# Mutating a nanobody against a FeoA-like domain

The target is the ferrous iron transporter FeoA-like domain-containing protein.

Target sequence: MSLYDLNLGEKAIIKYINGDDKLTKRLLALGCIEGTEIELKRIAPLGDPIIVNLRGFDLAIRKKDAKNIFLAV

Starting nanobody, numbered sequentially along the chain: EVQLLESGGGEVQPGGSLRLSCAASGFTFSDYVMSWYRQAPGKQREWVSTIFPGGFTLYAESVKGRFTISRDNAKNTLYLQMSSLRAEDTAVYYCAAVGGDFGIIMFTGEKFYDYWGQGTLVTVKP

Every structure and outcome here is computed, and none has been measured in a laboratory.

## Step 1: Phe107 to Tyr

Phe107, in the binder's CDR3 loop, rests against the target's strand residues Ile51, Asp58 and Leu59. Mutating it to Tyr is computed to be favorable, and the mutation is carried forward. Tyrosine keeps those contacts and also reaches target Ala60. Its hydroxyl may suit this partly polar surface, although no new hydrogen bond appears.

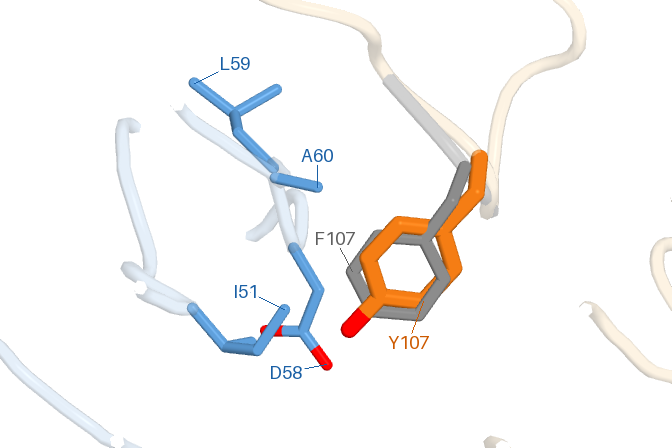
Phe107 to Tyr, with the old side chain gray, the new one orange and target Ile51, Asp58, Leu59 and Ala60 blue. Dashes in these pictures mark polar contacts in a single prediction; the description keeps to bonds found in a majority of the models.

## Step 2: Phe102 to Pro and Ile104 to Leu

In CDR3, Phe102 lies against target Ala60, Ile61 and Arg62, while Ile104 sits among target Leu23, Arg26, Leu27, Leu59 and Ile61. Both make backbone hydrogen bonds to Arg26.

Predicted affinity falls relative to the best design so far, and the pair is dropped. Pro102 only grazes Arg26, and Leu104 loses Leu23. Binder Asp101 gains salt bridges to target Arg62 and Lys64 but approaches the like-charged Asp65. Lost packing probably outweighs the gains, though either mutation could be responsible.

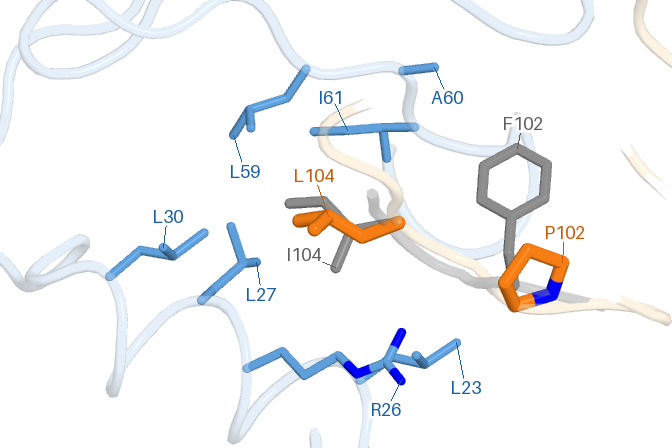
Phe102 to Pro and Ile104 to Leu, near target Leu23, Arg26, Leu27 and Ile61.

## Step 3: Ile104 to Val and Ile105 to Leu

Ile104 occupies the largely hydrophobic patch between the target's helix and strand, and Ile105 touches target Ala60 and pairs with its backbone. The variant is expected to be a stronger binder and becomes the best design so far.

Val104 trades target Leu23 and Arg26 for Leu30, Leu105 keeps only the backbone bond, and binder Phe102 gains target Pro49. The loop may settle more comfortably, but neither mutation can be credited alone.

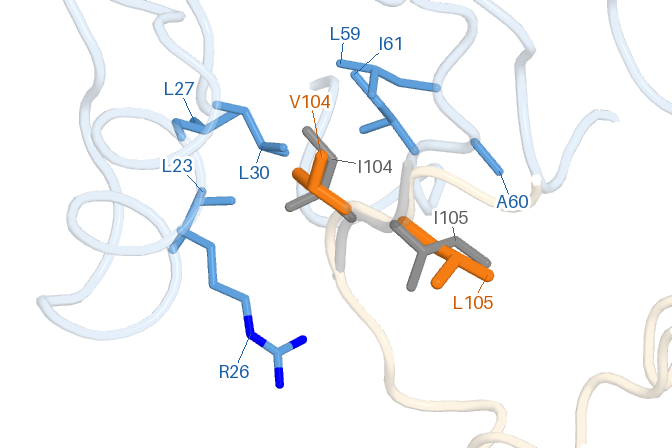
Ile104 to Val and Ile105 to Leu, near target Leu27, Leu30, Leu59 and Ala60.

## Step 4: Phe56 to Leu and Met106 to Lys

Phe56, in CDR2, covers target Arg42, Ala44, Pro45, Pro49 and Ile51. Met106, in CDR3, meets target Phe57 and Leu59. Predicted affinity falls sharply, and neither mutation is kept. The binder can no longer be placed reliably on the target. Removing a ring and putting a charge against hydrophobic residues are both plausible causes.

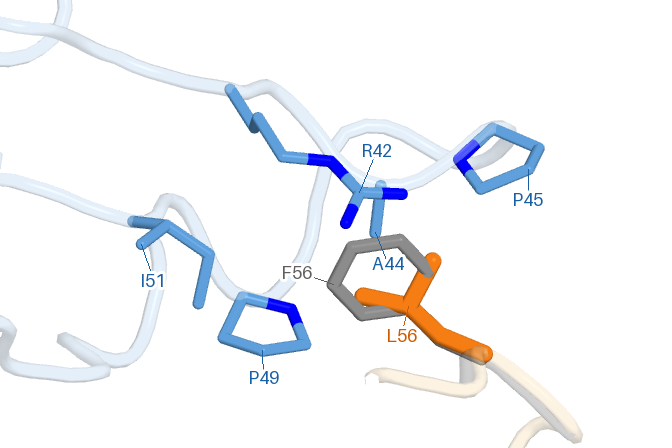
Phe56 to Leu, overlaid on the earlier pose, with target Arg42, Ala44, Pro45, Pro49 and Ile51.

## Step 5: Phe56 to Leu

Here only the ring beside target Pro45 and Pro49 is replaced. The mutation is computed to be strongly unfavorable and is discarded. Again no dependable binding position emerges, so Lys106 is not needed for a large loss. Aromatic rings stack well against prolines, and branched leucine probably cannot supply the same flat surface.

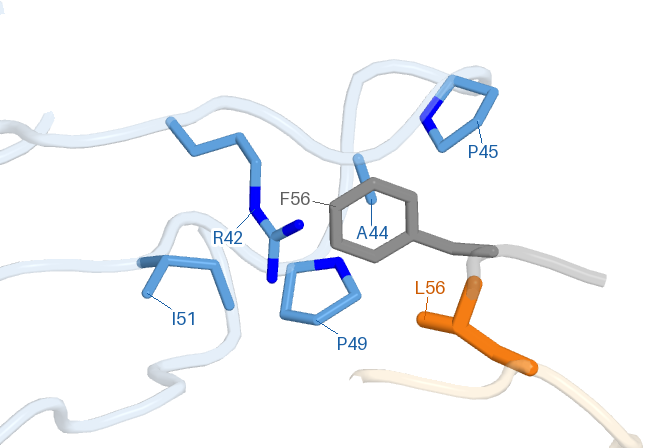
Phe56 to Leu beside target Arg42, Ala44, Pro45, Pro49 and Ile51.

## Step 6: Phe102 to Arg and Phe112 to Met

Phe102 contacts target Pro49 and Ala60 through Arg62, while Phe112, later in CDR3, touches target Leu30. This variant is expected to be a weaker binder and is set aside.

Arg102 leaves the phenylalanine's site and lies against target Arg26, another positive charge. Met112 finds no stable partner, and binder Val104 loses Leu30. Repulsion and lost packing may both contribute.

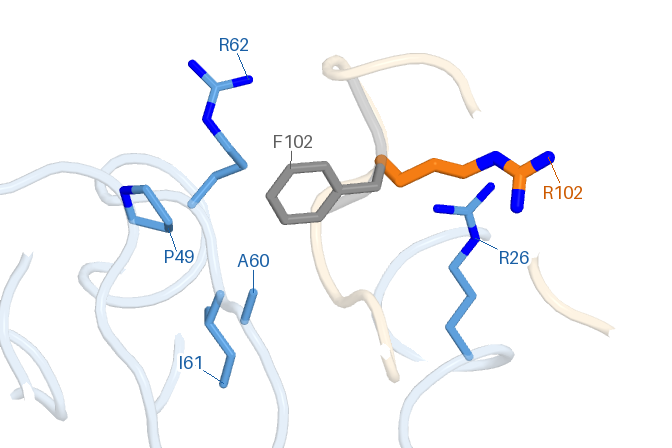
Phe102 to Arg with target Arg26, Pro49, Ala60, Ile61 and Arg62.

## Step 7: Phe56 to Thr and Leu58 to Asn

Phe56 covers the target's proline-containing loop, and its CDR2 neighbor Leu58 touches target Arg42 and Ile51. Predicted affinity falls steeply, so both original residues stay. The modelled complex is too uncertain to show new contacts, but small polar side chains presumably cover this patch poorly.

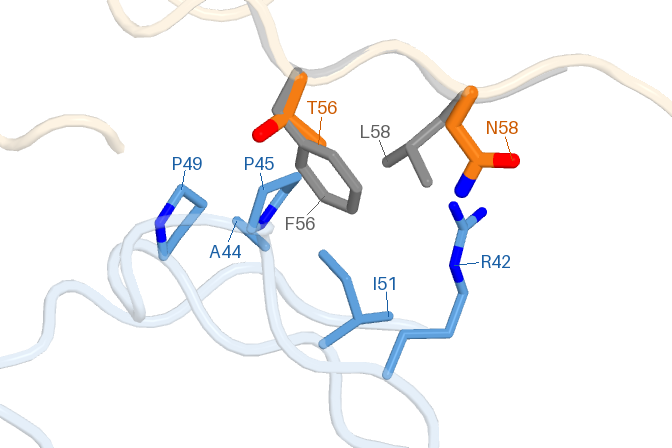
Phe56 to Thr and Leu58 to Asn, overlaid on the earlier pose, near target Arg42, Pro45, Pro49 and Ile51.

## Step 8: Val104 to Tyr

Val104 nestles among target Leu27, Leu30, Leu59 and Ile61. With tyrosine there, the design is expected to be a much weaker binder and is not kept. It has no reliable placement on the target. A large ring with a polar tip is probably too much for this aliphatic pocket.

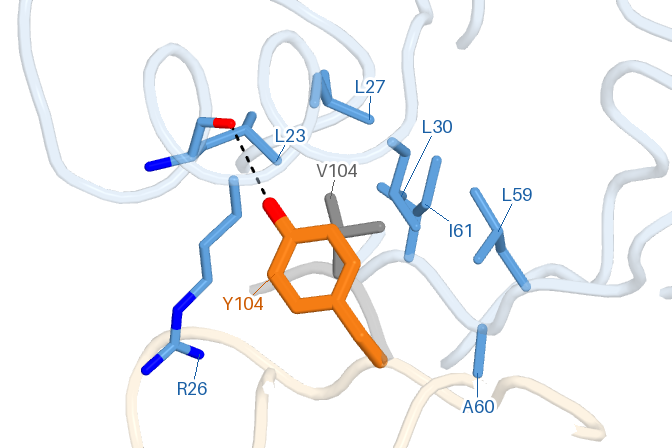
Val104 to Tyr among target Leu23, Leu27, Leu30, Leu59 and Ile61.

## Step 9: Val104 to Ile and Tyr107 to Phe

Both mutations restore starting residues, one in the leucine-lined pocket and one against target Ile51, Asp58 and Leu59. Together they are computed to be strongly unfavorable, so Val104 and Tyr107 remain.

Ile104 exchanges target Leu30 for Arg26, and binder Phe102 loses target Ile61. Yet Phe107 gains target Ala60 and a backbone bond to Asp58. The direction agrees with step 1, but the contacts do not explain the size of the loss.

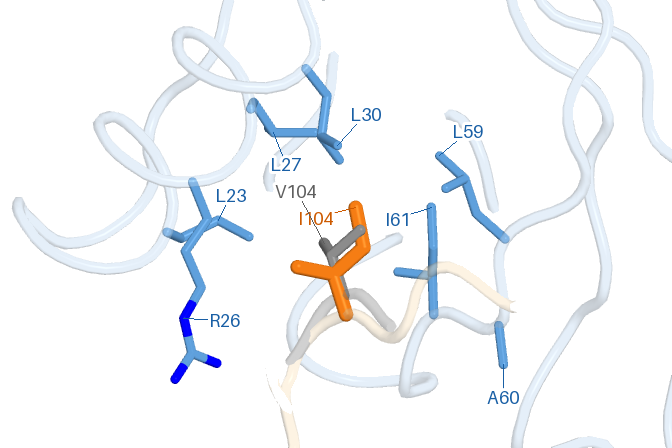
Val104 to Ile with target Arg26, Leu27, Leu30, Leu59 and Ile61.

## Step 10: Thr57 to Tyr and Gly103 to Tyr

Thr57, in CDR2, only brushes target Arg42, whereas Gly103, in CDR3, pairs with the backbone of target Arg62. Predicted affinity falls, and the pair is dropped.

Tyr57 stays peripheral. Tyr103 reaches target Lys22 and Leu23, while the backbone bonds to Arg62 move from binder positions 100 and 103 to 101 and 102. This rearrangement may cost more than the new packing returns.

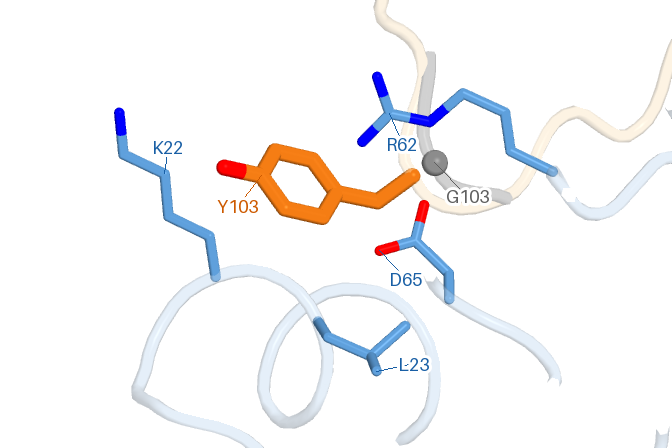
Gly103 to Tyr with target Lys22, Leu23, Arg62 and Asp65.

## Step 11: Thr57 to Phe and Leu105 to Val

Thr57 skims target Arg42, and Leu105 bonds to the backbone of target Ala60. The result is expected to be a far weaker binder and is discarded.

Val105 keeps the bond, and Phe57 makes no lasting contact. Binder Leu58 loses Arg42 and Phe102 loses target Pro49, although Val104 gains target Leu23 and Arg26. These modest shifts do not readily explain so large an effect.

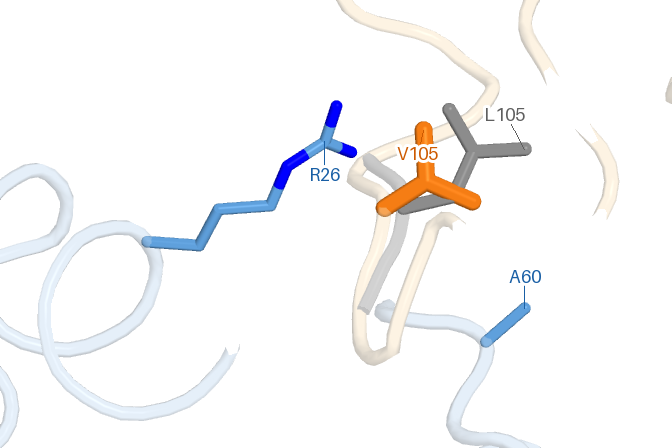
Leu105 to Val beside target Arg26 and Ala60.

## Step 12: Gly100 to Ala and Val104 to Ile

Gly100, in CDR3, makes a backbone hydrogen bond to target Arg62, and Val104 sits in the leucine-lined pocket. The combination is computed to be unfavorable and is not carried forward.

Ala100 preserves the bond, and Ile104 adds target Leu23 and Arg26, including a backbone bond to the latter. More contact evidently need not raise predicted affinity. Crowding at either position is possible, but the contacts leave the cause open.

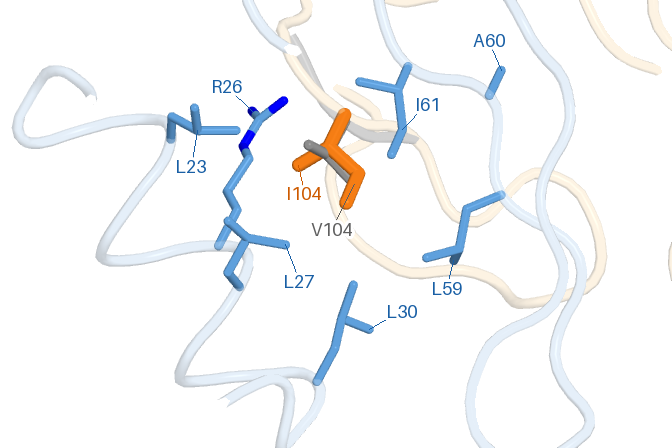
Val104 to Ile among target Leu23, Arg26, Leu27, Leu30, Leu59 and Ile61.

## Step 13: Gly100 to Asp

This mutation places an acid where Gly100 bonds to the positively charged target Arg62. Predicted affinity falls, so glycine stays.

The backbone bond survives, but no salt bridge forms. Binder Leu58, Phe102 and Val104 lose target Arg42, Pro49 and Leu30, respectively. The loop may prefer glycine's flexibility here, which would also fit the alanine variant.

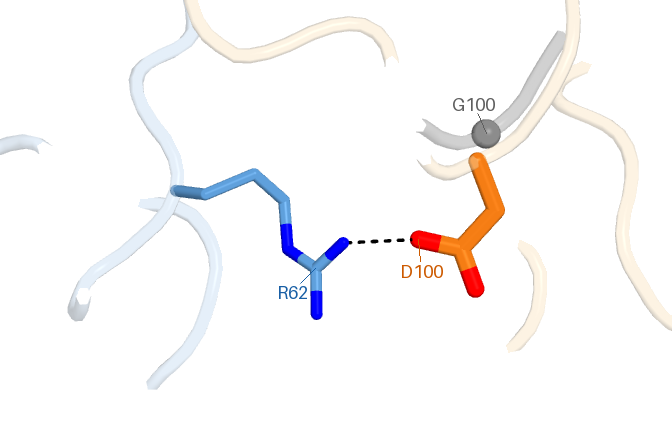
Gly100 to Asp beside target Arg62.

## Step 14: Gly103 to Tyr

Gly103, the backbone partner of target Arg62, now changes without Thr57. The variant is expected to be a weaker binder and is set aside. Tyr103 again meets target Lys22 and Leu23, and both it and binder Gly100 lack their former bonds to Arg62. A bulky residue here probably pulls the loop off its preferred path.

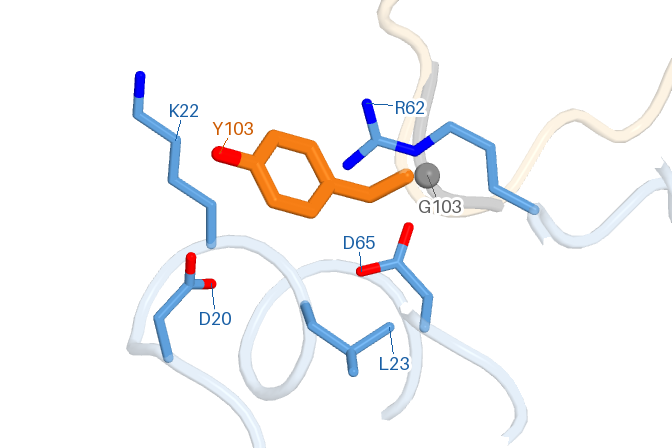
Gly103 to Tyr with target Asp20, Lys22, Leu23, Arg62 and Asp65.

## Step 15: Tyr107 to Asn

Tyr107 lies across target Ile51, Asp58 and Leu59. Asparagine is computed to be strongly unfavorable, and tyrosine is retained. The binder's position becomes uncertain. Since both Phe and Tyr support a defined complex, the ring probably provides the essential packing, which polarity alone cannot replace.

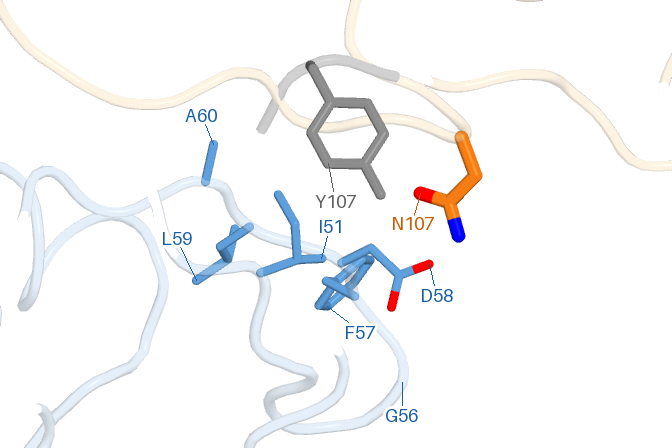
Tyr107 to Asn, overlaid on the earlier pose, near target Ile51, Asp58, Leu59 and Ala60.

## Step 16: Met106 to Leu and Phe112 to Trp

Met106 rests on target Phe57 and Leu59, and Phe112 on target Leu30. Predicted affinity rises, making this the best design so far.

Leu106 keeps the same partners, while Trp112 spans Leu30 and target Arg26. Binder Val104 gains target Leu23 and Arg26, with a backbone bond to the arginine. Some contacts disappear, including Gly103's bond to target Arg62 and Leu58's contact with target Arg42. Better coverage of the helix may explain the gain, though the two mutations are not tested separately.

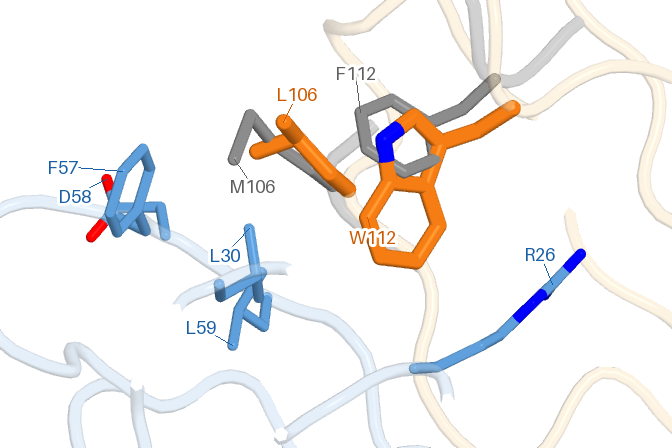
Met106 to Leu and Phe112 to Trp, with target Arg26, Leu30, Phe57 and Leu59.

## Step 17: Gly99 to Pro and Lys111 to Ser

Neither of these CDR3 residues contacts the target consistently. Mutating both is computed to be strongly unfavorable, and the pair is dropped.

The binder shifts on the target. Ser111 gains a backbone hydrogen bond to target Arg26, while Phe102 loses its own, along with target Ala60 and Arg62. Proline's rigidity may reshape the loop, but a role for Ser111 cannot be excluded.

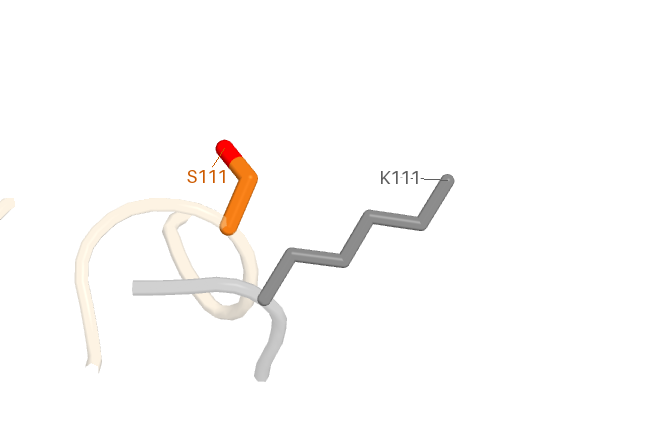
Lys111 to Ser, with no target residue near enough to be drawn.

## Step 18: Phe102 to Arg

Phe102, which lies along target Ala60, Ile61 and Arg62 and bonds to Arg26, now changes alone. Predicted affinity falls, and phenylalanine stays. Arg102 again ends up beside Arg26, and binder Val104 loses its hold on target Arg26 and Leu59. Repulsion may contribute, but losing the ring's packing is the explanation that also fits the proline variant.

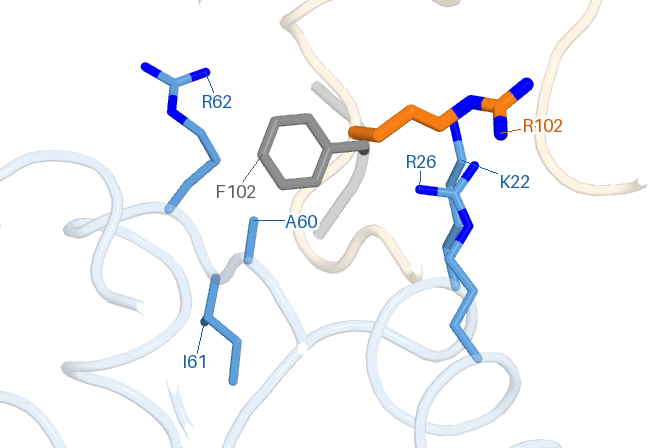
Phe102 to Arg with target Lys22, Arg26, Ala60, Ile61 and Arg62.

## The resulting design

The best design overall comes from step 16: EVQLLESGGGEVQPGGSLRLSCAASGFTFSDYVMSWYRQAPGKQREWVSTIFPGGFTLYAESVKGRFTISRDNAKNTLYLQMSSLRAEDTAVYYCAAVGGDFGVLLYTGEKWYDYWGQGTLVTVKP

It carries Ile104 to Val, Ile105 to Leu, Met106 to Leu, Phe107 to Tyr and Phe112 to Trp. It is expected to be a much stronger binder than the start, although its interface is predicted with only moderate confidence.

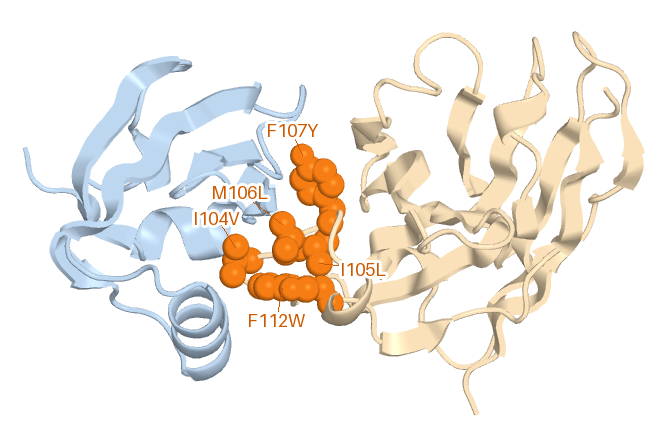
The final complex, with the target pale blue, the binder pale orange and the mutated side chains as orange spheres.

## What this target wants from a binder

The predictions favor hydrophobic packing held in place by backbone hydrogen bonds. In CDR2, they favor an aromatic ring at position 56 against target Pro45 and Pro49, with the unmutated binder Phe52 alongside.

In CDR3, they favor Phe102 along target Ala60 through Arg62, a compact aliphatic residue such as Val104 between helix and strand, and Tyr107 over target Asp58 and Leu59. Binder Leu106 and Trp112, favored as a pair, cover target Phe57 and Leu59 on the strand and Arg26 and Leu30 on the helix. Backbone bonds tie the loop to target Arg26, Ala60 and Arg62, with Leu105 supplying the one to Ala60, and binder Asp101 adds a salt bridge to target Lys64.

The predictions disfavor removing the rings at binder positions 56, 102 and 107, placing a bulky ring at 104, or putting arginine at 102 near target Arg26. They also favor keeping the glycines at 100 and 103, and possibly 99, probably because the loop's shape matters as well as its contacts.